Scientist: The target is alpha-D-ribose 1-methylphosphonate 5-triphosphate synthase subunit PhnH, from Bacillales, possibly one domain of it: METVHFTQRTFRTLMDCFARPGSKGTLQTLHSIEGLYSETLSVLMTLFDGEISFQAVDDSKRLHQELRQWTGAKVEDFHEADFIVVPANANKEQLLKVLEVVKIGNLIDPQQSATIVMELPQQSKEVVYQLTGPGILHKELVELGLSPDILVLRAMRNREFPLGVDVILIDENGEVLALPRTTKLEEVKS

The starting minibinder is: MLELLVYFLIVLLDNIIAYLEKKVEENGGDDEEKKKSLKPIKRVYRLFLRIIASVQYIMAILQ

The predicted pose of the binder on its target:
């Protein structure tokens, strides 16, 4: 069962990344899709099935149709979707608006919240962040091609523990890291 | 520690997959039957992430 062992390997990498926020994992690929990194597709194929819903920050409907066909997942509006897919070419102003409406869970089930799968563009400026929280001994310094504006909105959505969203970041080199809602990031200005 | 939790979940996942594959083989499993028996594995992936998140919630409260 090559496909099941592939998703098992991908899932192991994801578990390690969630347990040690800011640690980078390396993803392998089995298939490709136009409009996403192949490594992003590996994550989506691992986590998606007909029981979950998604929405993509994308102007065309082609990506939505292909992801439905690959995974069987349902498409829902941004405020109801279990997963939000953010391609590398996503419009930043649209992404900021989406972050304001994604679901953050409720007190009975805080994990009725969106998981954001976000691609980091190739030419993004690296910013140094200090990470703290569960799974981090003291603090961790990480360079990310992720705008502080996006992280400010994430912090706002995560301000009422245990409500919030979790983020999976995938870069152009096929590396992945996770930002669970319990992880705090601060920009380090030299 | 979350590292020990991840190790335990990896071992448990390996055992779950091996059990499902053995069950398919015992029932005369062709390739289609193997795919059907392994279909729920994505629920297991999502459940294990929820377990990790729950432990993170507890750690955040205790800090």
């Amino acid at each position: 069962m090559e496909t099941v062992h592939f998703t098992q390997r991908t899932f192991r990498t994801l578990m390690d990344c969630f347990a040690r926020p800011g640690s980078k994992g390396t993803l392998q690929t089995l298939h490709s899709i136009e409009g996403l990194y192949s490594e992003t597709l590996s994550v989506l194929m691992t986590l998606f099935d007909g029981e979950i819903s998604f929405q993509a920050v994308d102007d065309s409907k082609r990506l939505h149709q292909e992801l439905r066909q690959w995974t069987g997942a349902k498409v829902e509006d941004f405020h109801e979707a279990d997963f939000i897919v953010v391609p590398a070419n996503a419009n930043k102003e649209q992404l900021l608006k989406v972050l304001e409406v994604v679901k953050i869970g409720n007190l009975i089930d805080p994990q009725q919240s969106a998981t954001i799968v976000m691609e980091l563009p190739q030419q993004s400026k690296e910013v140094v962040y200090q990470l703290t929280g569960p799974g981090i001994l003291h603090k961790e310094l990480v360079e990310l091609g992720l705008s502080p504006d996006i992280l400010v909105l994430r912090a706002m959505r995560n301000r009422e523990f245990p409500l919030g969203v979790d983020v999976i970041l995938i870069d152009e080199n096929g590396e992945v890291l996770a930002l669970p809602r319990t992880t705090k990031l601060e920009e380090v200005k030299s | 520690m979350l590292e020990l939790l991840v190790y335990f979940l990896i071992v448990l996942l390996d055992n779950i997959i091996a059990y499902l594959e053995k069950k398919v083989e015992e029932n005369g499993g062709d390739d289609e039957e193997k795919k059907k028996s392994l279909k729920p594995i994505k629920r297991v992936y999502r459940l294990f992430l929820r377990i990790i998140a729950s432990v993170q919630y507890i750690m955040a409260i205790l800090q």

Colleague: All structures and binding effects here are model predictions, not experimental findings.

Scientist: Is the binder improved by R50Y/M59G?

Colleague: It appears not; predicted binding worsens. Y50 still rests against target Q111 but loses the backbone hydrogen bond to it, and glycine has no side chain to replace methionine against target P134. Either loss could matter.

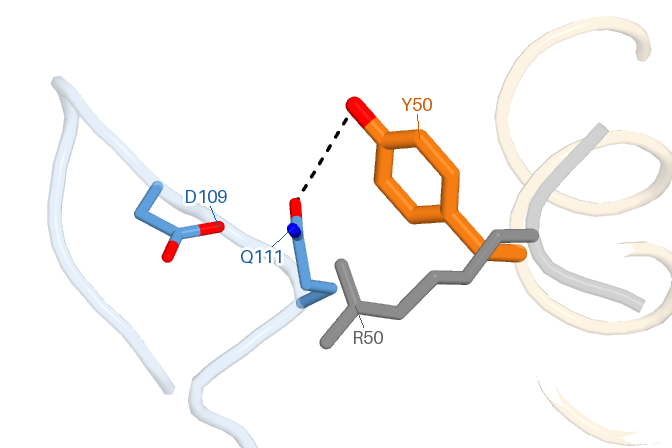
R50Y beside target D109 and Q111, with the old side chain gray, the new one orange and target residues blue. These views use one predicted model apiece and draw its polar contacts as dashes; some don't hold up in repeat predictions, and the text doesn't count them.

Scientist: Does V6I/I41L bind more tightly or more loosely than the baseline?

Colleague: More loosely, by prediction. Binder position 6 shifts from target M15 to A19, while L41 only grazes target V4 and T7. Binder D14 also loses its hydrogen bond to target Q8, suggesting that these conservative changes disturb the fit.

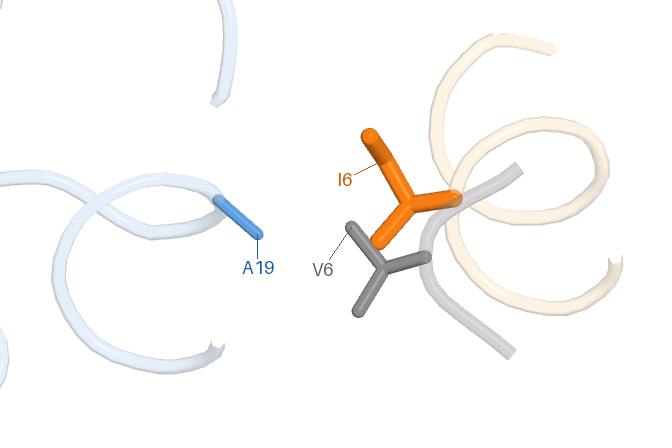
V6I near target A19, with the old binder laid onto the new pose.

Scientist: Does F48P/L49V represent an improvement?

Colleague: No, a large predicted regression. In the baseline, these two residues cover target F11, M15, F18 and L47. The candidate cannot be placed reliably, so its contacts are unknown. Proline may disrupt the binder's second helix, and valine may reach less of that hydrophobic patch.

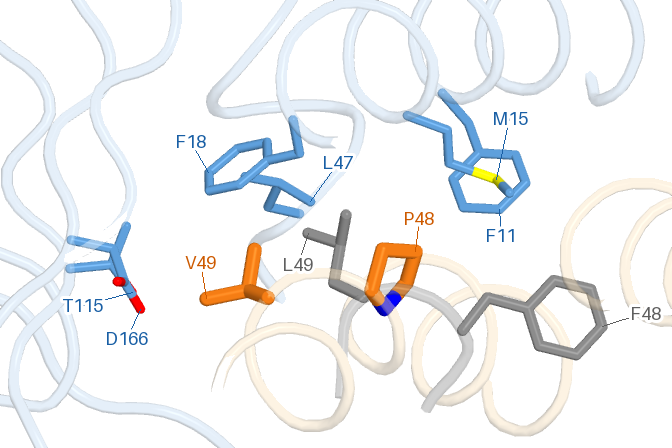
F48P/L49V with target F11, M15, F18, L47, T115 and D166.

Scientist: How does I10L/I52L look for binding?

Colleague: Promising: predicted binding improves. Binder L10 keeps target R12 and adds F11, while binder L52 keeps target M15 and F18 and adds A19. Leucine branches farther from the backbone than isoleucine, which may suit both the helices and this surface. Both changes enter the baseline.

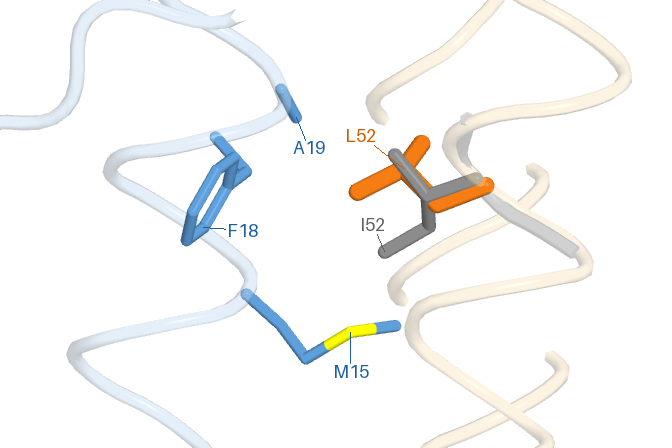
I52L beside target M15, F18 and A19.

Scientist: Does I16V/Q56S make the binder stick better?

Colleague: No, modelled binding is far worse. Binder position 16 has no steady target contact either way. Binder Q56, however, hydrogen-bonds to the backbone of target F18 and lies against P134. The shorter serine loses that bond and only brushes target P134 and T182, making it the likelier cause.

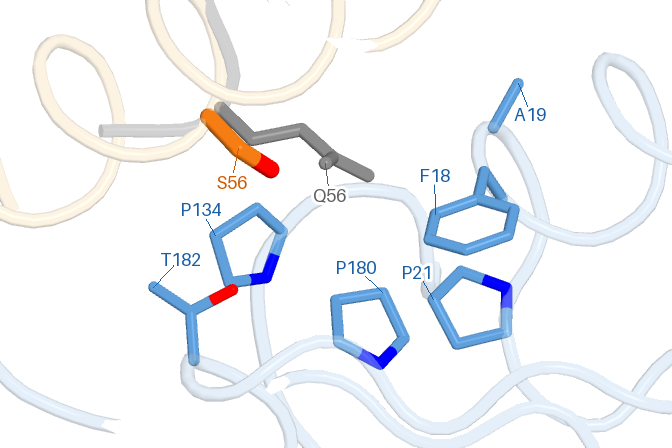
Q56S with target F18, A19, P21, P134, P180 and T182.

Scientist: Which way does binding move with L2M/I61E?

Colleague: Downward, in the prediction. Binder M2 keeps target A19 but loses P134. E61 still meets target F161, but a carboxylate is probably a poorer partner for that aromatic ring than isoleucine.

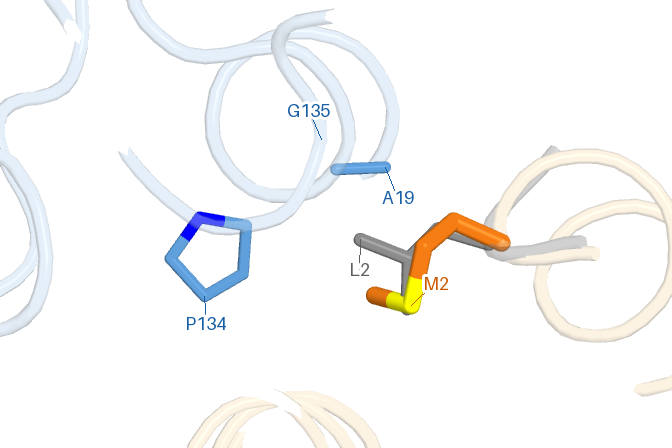
L2M near target A19, P134 and G135.

Scientist: Is the binder improved by L10W/Q56I?

Colleague: It appears not; computed binding worsens. W10 keeps target R12 and trades F11 for M15 and D16. I56 touches target P134 and T182, but its side chain cannot hydrogen-bond to the F18 backbone. The new packing apparently fails to repay the losses.

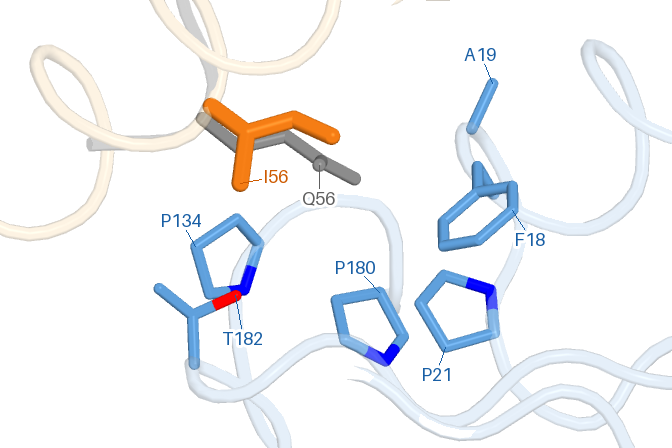
Q56I with target F18, A19, P21, P134, P180 and T182.

Scientist: Does K34E/S54M bind more tightly or more loosely?

Colleague: More tightly than the baseline, by prediction. Where K34 simply leans on target M1, E34 hydrogen-bonds to the backbone of target M1, E2, T3 and V4. A helix's start exposes backbone NH groups, so the carboxylate plausibly caps it. M54 gives up serine's hydrogen bond to target Q111 and scarcely touches it. The cap is the likelier benefit, though neither change appears alone. Both carry forward.

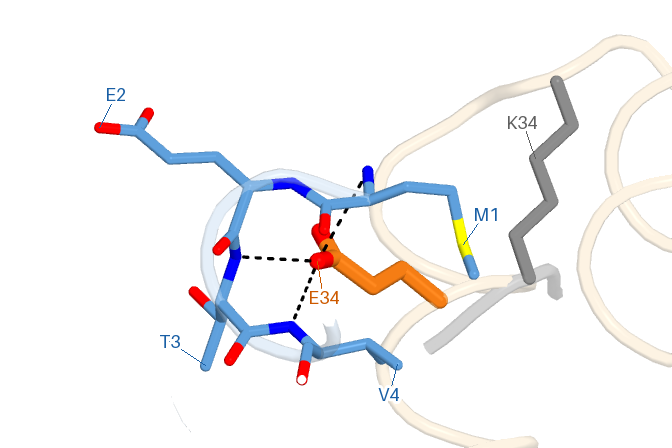
K34E beside target M1, E2, T3 and V4.

Scientist: Is L20Y/M59E an improvement?

Colleague: No; predicted binding is about the same, so the baseline stays. Binder position 20 goes from no steady contact to skimming target M1. E59 rests on target P134 as methionine does, suggesting that this contact tolerates a charged side chain.

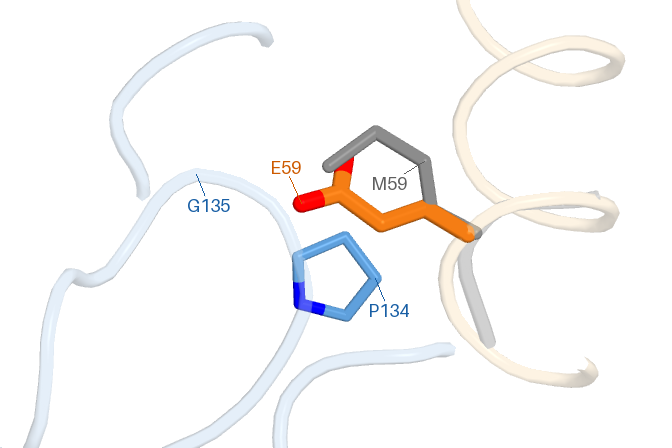
M59E near target P134 and G135.

Scientist: How does R50K/A53L look?

Colleague: Unremarkable, with modelled binding roughly unchanged, and neither change is kept. K50 retains the backbone hydrogen bond to target Q111 but loses the baseline's salt bridge to target D109. Binder position 53, previously just grazing Q111, now reaches target F18 and D166, while binder E34 loses part of its cap. Gains and losses may cancel.

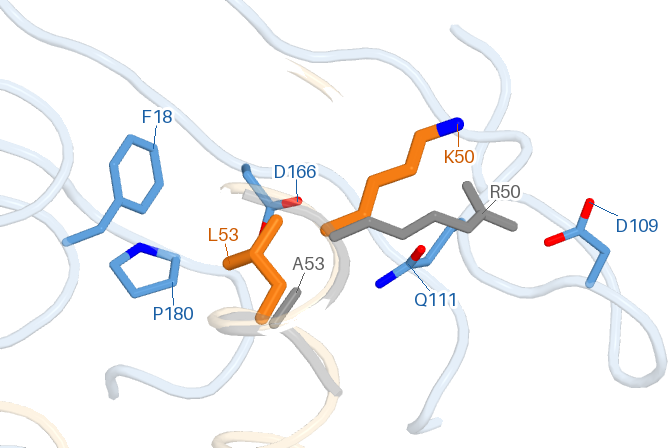
R50K/A53L with target F18, D109, Q111, D166 and P180.

Scientist: Does Y45W/R50M make the binder stick better?

Colleague: No, predicted binding is much worse. Binder Y45 hydrogen-bonds to target T7 and the Q8 backbone while nestling against F11 and T46, and binder R50 pairs with target D109. No trustworthy placement emerges for this candidate. Tryptophan's bulk and missing hydroxyl, or methionine's lack of charge, could be responsible.

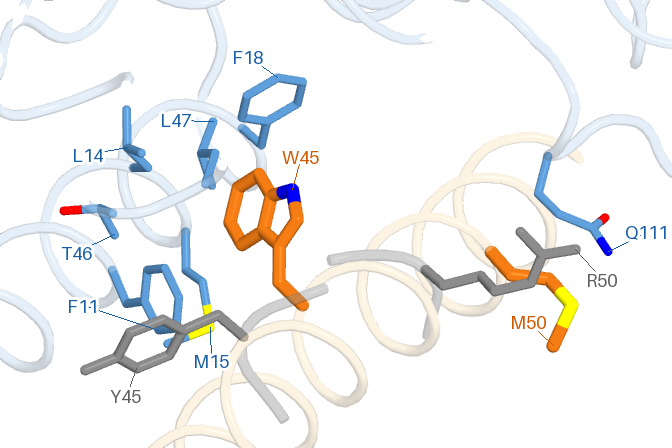
Y45W/R50M with target F11, L14, M15, F18, T46, L47 and Q111.

Scientist: In which direction does Y45M/Q56A move binding?

Colleague: Sharply downward, as computed. M45 still touches target T7 and F11 but loses tyrosine's hydrogen bonds. A56 meets target F161 instead of bonding to the F18 backbone. Nonpolar contact seems a poor substitute for these bonds, though the two effects cannot be separated.

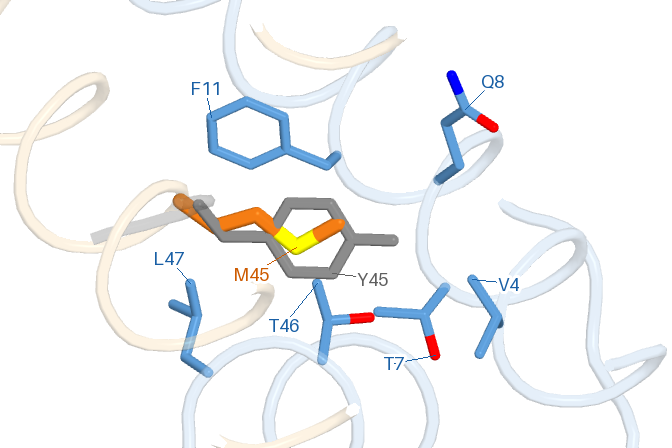
Y45M with target V4, T7, Q8, F11, T46 and L47.

Scientist: Is the binder improved by F48I/Y57I?

Colleague: It appears not; predicted binding weakens. I48 keeps phenylalanine's partners, target F11 and M15. I57 gains target P162 but loses P110, Q111, T182 and the hydrogen bond to R181, so tyrosine's reach and hydroxyl are probably missed.

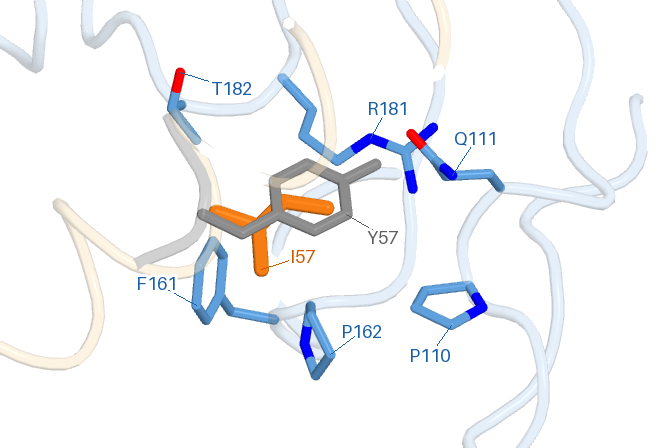
Y57I with target P110, Q111, F161, P162, R181 and T182.

Scientist: Is M54L/I61P tighter or looser than the baseline?

Colleague: Far looser, in the model. Binder position 54 merely swaps a faint touch on target Q111 for one on P110. P61 loses isoleucine's contact with target F161, and proline may also distort the end of the binder's second helix.

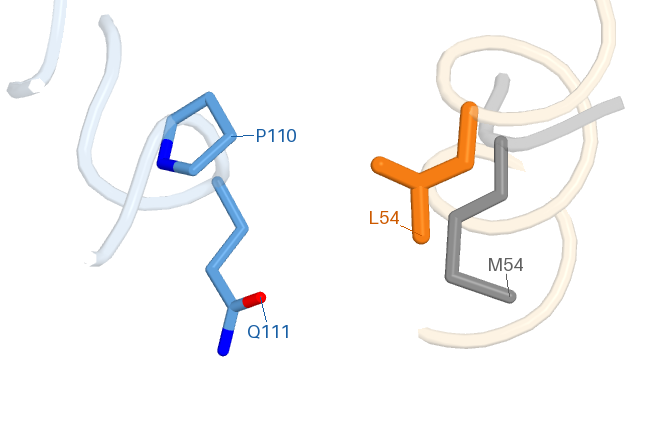
M54L near target P110 and Q111.

Scientist: Does E34I/L52Y represent an improvement?

Colleague: No, a large predicted regression. I34 touches target M1 but loses all the capping hydrogen bonds. Y52 keeps target M15, F18 and A19, though its bulk may displace binder L2 and L9, which both lose contacts.

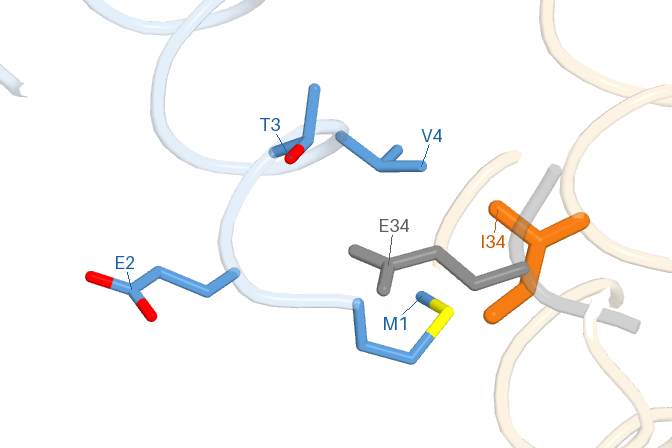
E34I beside target M1, E2, T3 and V4.

Scientist: Which candidate is best overall?

Colleague: The one carrying I10L/K34E/I52L/S54M, predicted to bind far better than the start, with a confidently modelled interface: MLELLVYFLLVLLDNIIAYLEKKVEENGGDDEEEKKSLKPIKRVYRLFLRILAMVQYIMAILQ

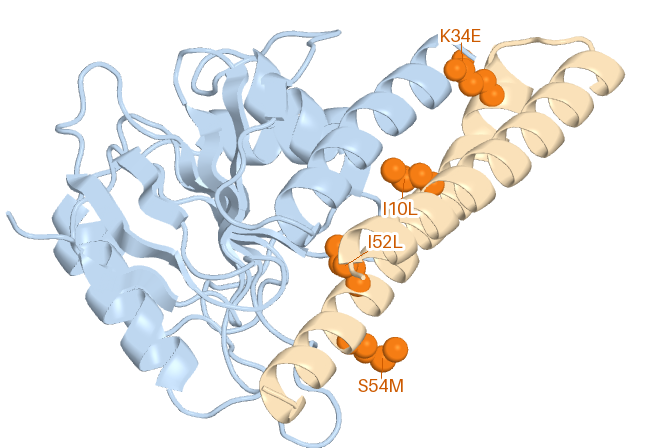
The final complex, with the target pale blue, the binder pale orange and the I10L/K34E/I52L/S54M side chains as orange spheres.

Scientist: What does this target want from a binder?

Colleague: The predictions favor hydrophobic cover over target F11, M15, F18 and A19, supplied by binder L10, F48, L49 and L52, with nonpolar I61 against target F161. Around that, they favor well-placed hydrogen bonds: glutamate at 34 for the target's N-terminal backbone, tyrosine at 45 for target T7 and Q8, glutamine at 56 for the target F18 backbone, and tyrosine at 57 for target R181.

Arginine or lysine seems acceptable at binder position 50. Binder R43 and R46 complement the acidic patch at target D49 and E51, though no candidate varies them.

The predictions argue against proline in the second helix, replacing those hydrogen-bonding side chains with short or nonpolar ones, large aromatics at 10 or 52, and a negative charge at 61. Because the changes come in pairs, each single-position preference remains an inference.